# Editing a minibinder against toxin ParE1/3/4

The target was the bacterial toxin ParE1/3/4.

Target sequence: MKYKISTQAQNDLTRIYLYGVKKFGYKQAQLYSKKLIECINSISNNPTAYVAVDHVKPNYRRCSCGSDSIYYKVSHIVEIMAVLGSQDIENAL

Starting binder: EERESKESLKKRLKRIIRRAIRALLKRRSSGKSSSSSGSGKREILEAVVDFAYFFFRLMNDSPDGFIDKDEVREVVEEAYREVRA

Predicted structure:
Amino acid sequence: MKYKISTQAQNDLTRIYLYGVKKFGYKQAQLYSKKLIECINSISNNPTAYVAVDHVKPNYRRCSCGSDSIYYKVSHIVEIMAVLGSQDIENAL
Amino acid sequence: EERESKESLKKRLKRIIRRAIRALLKRRSSGKSSSSSGSGKREILEAVVDFAYFFFRLMNDSPDGFIDKDEVREVVEEAYREVRA
Repeated sequence: MKYKISTQAQNDLTRIYLYGVKKFGYKQAQLYSKKLIECINSISNNPTAYVAVDHVKPNYRRCSCGSDSIYYKVSHIVEIMAVLGSQDIENAL
Repeated sequence: EERESKESLKKRLKRIIRRAIRALLKRRSSGKSSSSSGSGKREILEAVVDFAYFFFRLMNDSPDGFIDKDEVREVVEEAYREVRA
């Protein structure tokens, strides 16, 4: 299935990478980014496999990936809306 | 649109790449200046190339070959020059 990455999600992925470099170094940040990308590919291959979170926002679903959650919605395409840690969810939503 | 043009994708990616380069350069300059040979610069460029390549694969739903690592490296090097300009 086709997908798009929202501006918010692009900024989230960049923030996560740069934080990872600061805290854990380039190698660990790279490995974690690869994991996030693999999770997003999994979403695009089976968009209904992950938990619906309509109570957060209508038509949203959530894929847990490492220490972050990938929020997306499914319409005629999959849209990756945000990538957030548990504490960030309370502030972002 | 079903497919984003190659130029449009490079432009979006370059904005992300410049942000990463600035952040890594700022972190390096606030630390000790131990990089006399350029190994620090090379390390930063390689890290950004790897990140950008994963990002390109994420943005390109098709596994075709018109987005390869050499092309990503070219975009990263262009972005680096722009940040340093």

All structures were modeled, and every verdict on binding is a prediction drawn from the modeled interface rather than a measurement.

## Round 1: R27->L

With R27->L, the binder was predicted to rank far above the parent sequence, here the starting design. In helix 1, R27 had leaned on target K22 and hydrogen-bonded to its backbone. Leucine gave up that bond, kept the K22 contact and reached target V21. A compact nonpolar group probably suited valine and the hydrocarbon stem of lysine better than a flexible, charged one. The edit was carried forward.

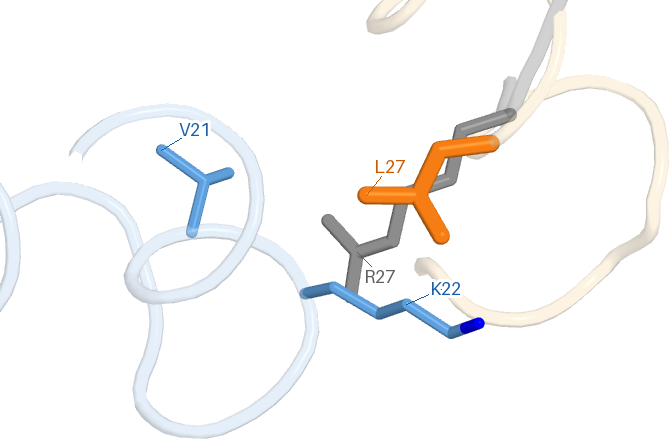
R27->L beside target V21 and K22, with the old side chain gray, the new one orange and target residues blue. Only one of the repeated predictions is pictured each time, with dashes for its possible hydrogen bonds; the text follows the consensus of the predictions, so the two can differ.

## Round 2: A23->R and D50->I

For the A23->R, D50->I variant, predicted affinity fell far below that of the parent sequence. A23 in helix 1 had rested against target L18, and D50 in helix 2 against target Q30. The variant could not be placed reliably on the target. Arginine may have crowded L18, or isoleucine may have been a poor partner for a polar amide. Neither edit was kept.

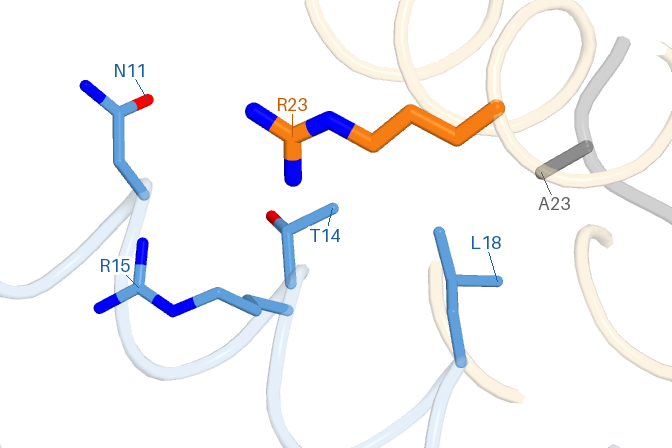
A23->R with target N11, T14, R15 and L18.

## Round 3: R19->Q and V48->F

Benchmarked against the parent sequence, the R19->Q, V48->F variant ranked far lower for predicted binding. R19 in helix 1 had lain against target T14, while V48 in helix 2 only grazed target Y17. No dependable binding geometry emerged. A bulky ring at position 48 might have disturbed the helix packing, but its effect could not be separated from that of Q19. Both were dropped.

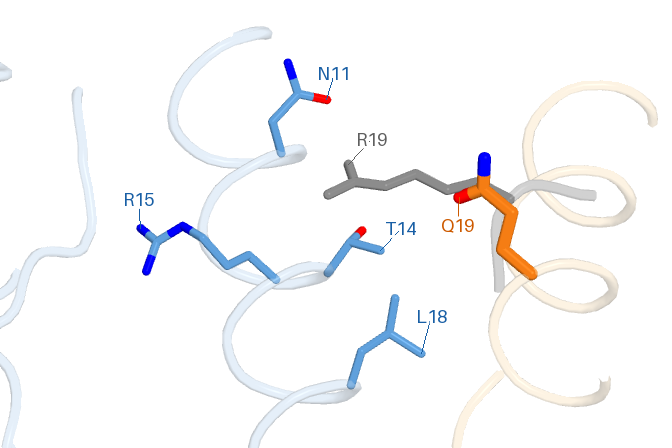
R19->Q with target N11, T14, R15 and L18.

## Round 4: L24->G and L58->F

With L24->G and L58->F, the binder was expected to hold the target less avidly than the parent sequence. L24 in helix 1 had covered target L18, V21 and Y26, whereas glycine offered only a backbone hydrogen bond to Y26. In helix 2, F58 kept leucine's contacts with target Y3 and I37 and added I5 and I40.

Elsewhere, binder R12 and A20 formed hydrogen bonds to target Q10 and Y26, respectively, and binder R19 reached target L18. However, binder A23, L27 and E43 lost touch with target L18, K22 and Y26, respectively. The new contacts apparently did not make up for the lost packing, and the pair was discarded.

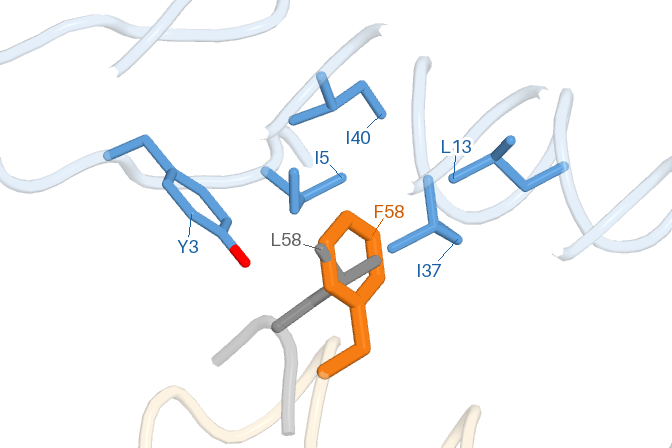
L58->F with target Y3, I5, L13, I37 and I40.

## Round 5: G31->R and F55->M

Once the binder acquired G31->R and F55->M, the modeled complex was more stable than with the parent sequence. Position 31 in helix 1 made no lasting target contact with either residue. In helix 2, M55 met target Q10 and L13, just as F55 had. Flexible methionine may have fitted more comfortably, or arginine may have steadied the helix better than glycine, but the contacts did not decide between these readings. Both edits joined the parent sequence.

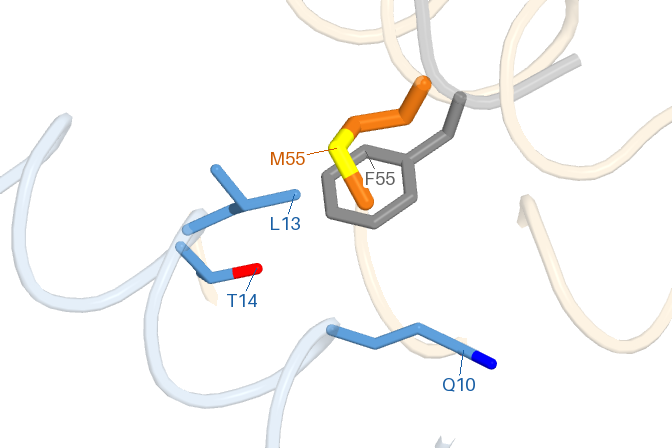
F55->M with target Q10, L13 and T14.

## Round 6: L27->Y and A47->V

The predicted outcome of L27->Y and A47->V for target engagement was a large loss relative to the parent sequence. Y27 stayed against target K22 and hydrogen-bonded to its backbone, but lacked leucine's contact with V21. In helix 2, A47 had touched target Y26 and made a backbone hydrogen bond to target Y17. Valine pressed against both tyrosines without that bond. Binder R19 also gained a hydrogen bond to target N11. Losing V21 or wedging a branched side chain beside the tyrosines could each have been costly. Neither edit was retained.

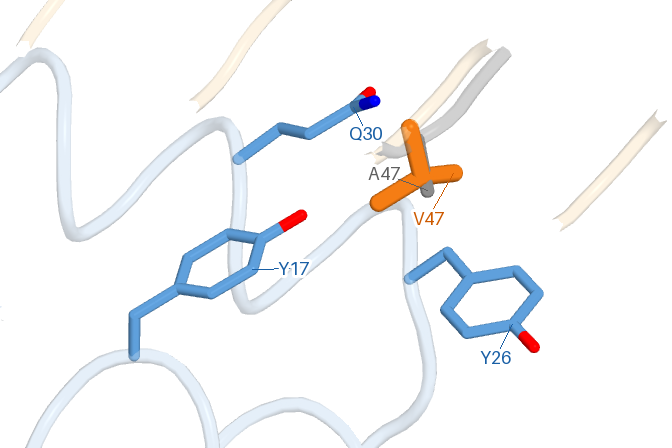
A47->V with target Y17, Y26 and Q30.

## Round 7: R19->Y and F51->G

With R19->Y and F51->G, the binder likely ranked far below the parent sequence. R19 had contacted target T14, and F51 in helix 2 had sat against target T14 and Y17. The variant's position on the target was uncertain. Glycine removed a broad aromatic surface and tends to loosen helices, making it a plausible cause, though it was not tested alone. The parent sequence stood.

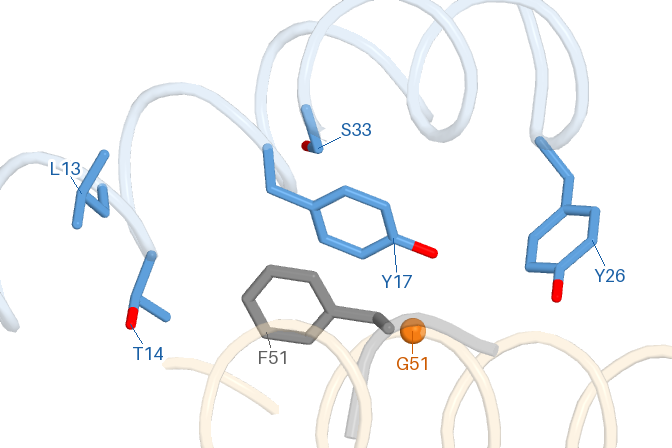
F51->G with target L13, T14, Y17, Y26 and S33.

## Round 8: E43->Q and L58->F

For the E43->Q, L58->F variant, computed affinity fell relative to the parent sequence. Position 43 in helix 2 lost its charge but stayed against target Y26. F58 added target I5 and L13 to leucine's contacts with Y3, I37 and I40. As in round 4, the ring touched more of this nonpolar patch without an overall benefit. Leucine may have fitted better, although both tests included another edit. The pair was set aside.

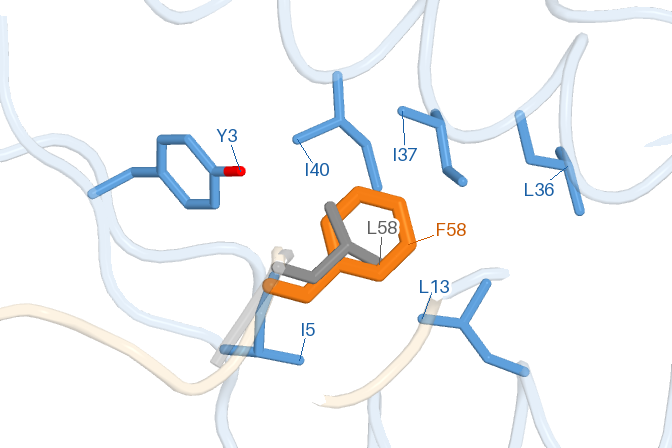
L58->F with target Y3, I5, L13, L36, I37 and I40.

## Round 9: V48->D and F51->I

Against the parent sequence, the V48->D, F51->I variant ranked far lower for predicted binding. V48 had brushed target Y17 and F51 had lain against target T14 and Y17, but the variant yielded no trustworthy arrangement. Isoleucine is nonpolar yet lacks phenylalanine's flat face, and aspartate brought a charge into a nonpolar position. Either could have undermined the fit, and both were dropped.

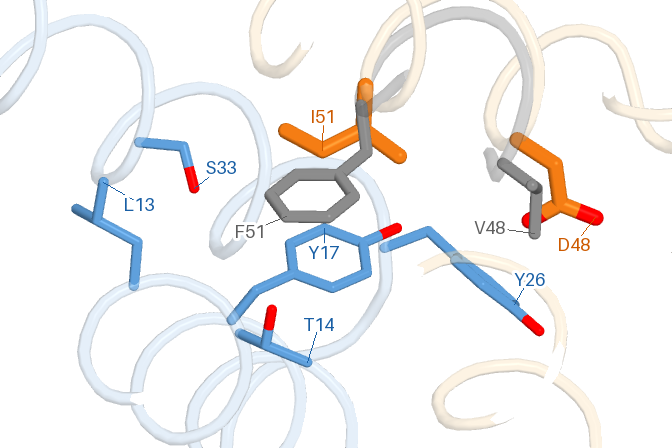
F51->I and V48->D with target L13, T14, Y17, Y26 and S33.

## Round 10: R19->M and R57->V

With R19->M and R57->V, the binder was predicted to bind far less avidly than the parent sequence. M19 only skimmed target T14, where arginine had made firmer contact. Position 57 in helix 2 grazed target Y3 both before and after. Weaker coverage of T14 or the removal of positive charges may have contributed, but such small contact changes did not explain so large a drop. Neither edit was kept.

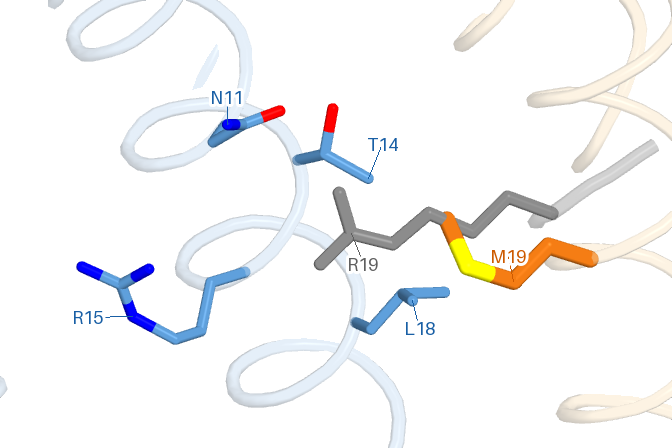
R19->M with target N11, T14, R15 and L18.

## Round 11: G38->E and F54->Q

When the binder took on G38->E and F54->Q, both in helix 2, the complex was predicted to be more stable than with the parent sequence. Position 38 had no persistent target contact in either form. F54 had spanned target Q30, S33, K34 and I37, while glutamine touched only I37. That largely polar surface may have suited an amide better than a nonpolar ring, or glutamate may have stabilized the helix. Both edits were carried forward, with the credit unresolved.

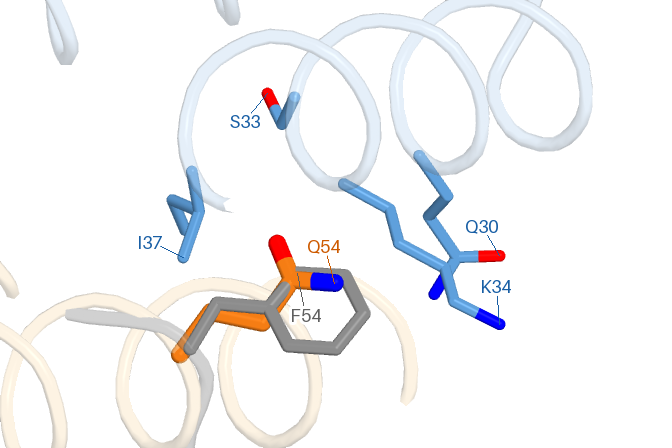
F54->Q with target Q30, S33, K34 and I37.

## Round 12: D61->K and S62->A

The predicted outcome of D61->K and S62->A was essentially no change in engagement from the parent sequence. In the loop after helix 2, D61 had touched target K2, and K61 touched target K4 instead. Position 62 made no consistent target contact. Tolerance of a charge reversal beside lysines suggested that charge pairing mattered little at this edge. The edits were not adopted.

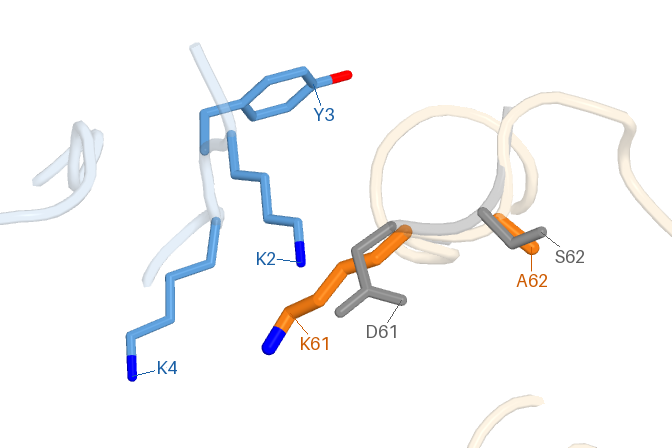
D61->K and S62->A with target K2, Y3 and K4.

## Round 13: R19->Y and A47->I

With R19->Y and A47->I, the binder was expected to rank below the parent sequence. Y19 kept the contact with target T14 and added L18. I47 stayed against target Y26 and gained both packing and a backbone hydrogen bond with Y17. Binder A20 reached target L18 and binder F51 reached target L13, but binder L24 and E43 both lost target Y26. Isoleucine may have made its contacts at its neighbors' expense. The pair was discarded.

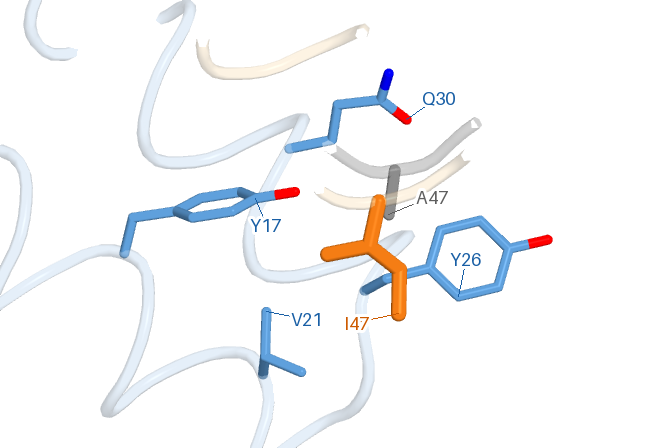
A47->I with target Y17, V21, Y26 and Q30.

## Round 14: R19->Y and A23->S

For the R19->Y, A23->S variant, predicted affinity stayed about level with the parent sequence. Tyrosine again extended position 19 from target T14 to L18, and serine preserved alanine's contact with L18. Arginine was therefore dispensable at 19, at least alongside S23, which pointed toward the partner edits in rounds 7 and 13. The parent sequence was unchanged.

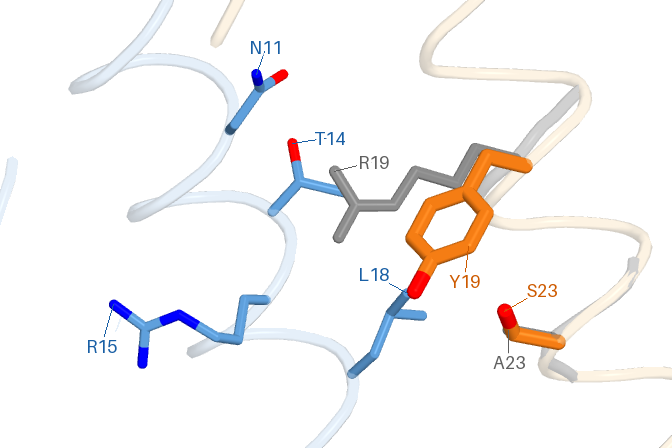
R19->Y and A23->S with target N11, T14, R15 and L18.

## Round 15: S5->G and A47->I

Compared with the parent sequence, the S5->G, A47->I variant ranked far lower for modeled binding. Position 5, in the binder's N-terminal loop, had no regular target contact either way. I47 added target Y17 to alanine's Y26 contact, and binder L24 and E43 again parted from Y26. The recurring loss implicated position 47. Neither edit was retained.

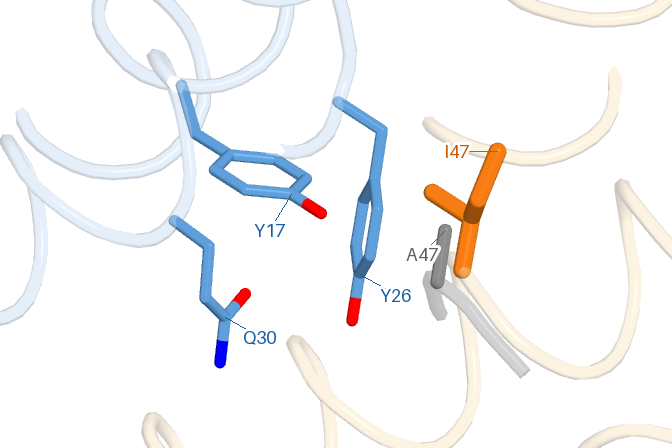
A47->I with target Y17, Y26 and Q30.

## Round 16: A47->I

With A47->I alone, the binder was predicted to bind far less avidly than the parent sequence. Isoleucine lay against target Y17 and Y26, with a backbone hydrogen bond to Y17, while binder L24 and E43 once more lost Y26. This isolated the edit as sufficient for a large predicted loss. Its branched bulk probably kept Y26 from settling against the surrounding binder residues. It was dropped.

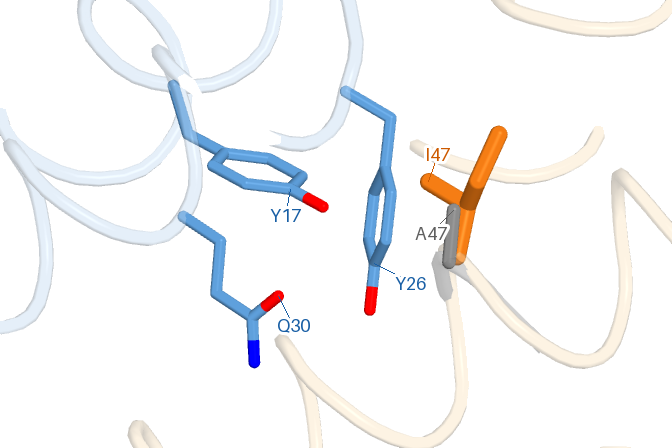
A47->I with target Y17, Y26 and Q30.

## The final design

The best design came from round 11 and carried R27->L, G31->R, G38->E, F54->Q and F55->M. It ranked far above the start for predicted binding, with a confidently modeled interface. In this model binder R31 hydrogen-bonded to the backbone of target K22, a contact not evident when the edit was introduced.

Final sequence: EERESKESLKKRLKRIIRRAIRALLKLRSSRKSSSSSESGKREILEAVVDFAYQMFRLMNDSPDGFIDKDEVREVVEEAYREVRA

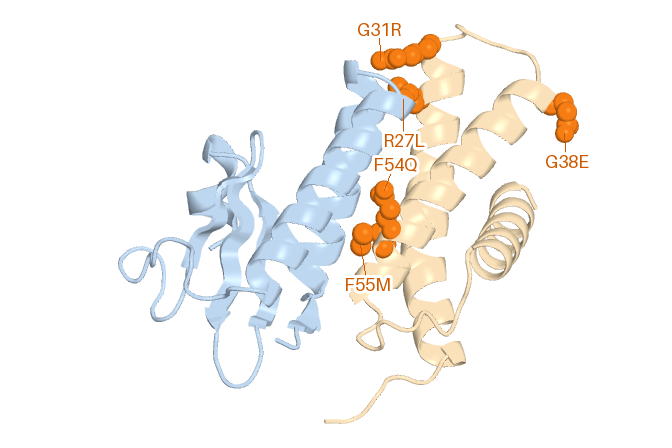
The whole final complex, with the target pale blue, the binder pale orange and side chains that differ from the start as orange spheres.

## What the predictions favored for this target

In binder helix 1, the predictions favored leucines at 24 and 27, together covering target L18, V21, K22 and Y26. L27 was the only gain isolated to a single edit. Position 23 was best kept small beside target L18, and position 19 accommodated arginine or, with S23, tyrosine over target T14.

In binder helix 2, they favored alanine at 47, leaving target Y26 accessible to binder L24 and E43, and an aromatic F51 against target T14 and Y17. Binder M55 and M59 offered flexible nonpolar surface to target Q10, with M55 also meeting L13. Binder L58 filled the patch of target Y3, I5, I37 and I40, and polar Q54 sufficed beside I37.

The clearest thing to avoid was branched bulk at binder position 47. On the weaker evidence of paired edits, the predictions also disfavored replacing V48 or F51, stripping L24, or enlarging A23 to arginine or L58 to phenylalanine. Added contacts and hydrogen bonds were no guarantee of better predicted binding, especially when neighboring residues lost their packing.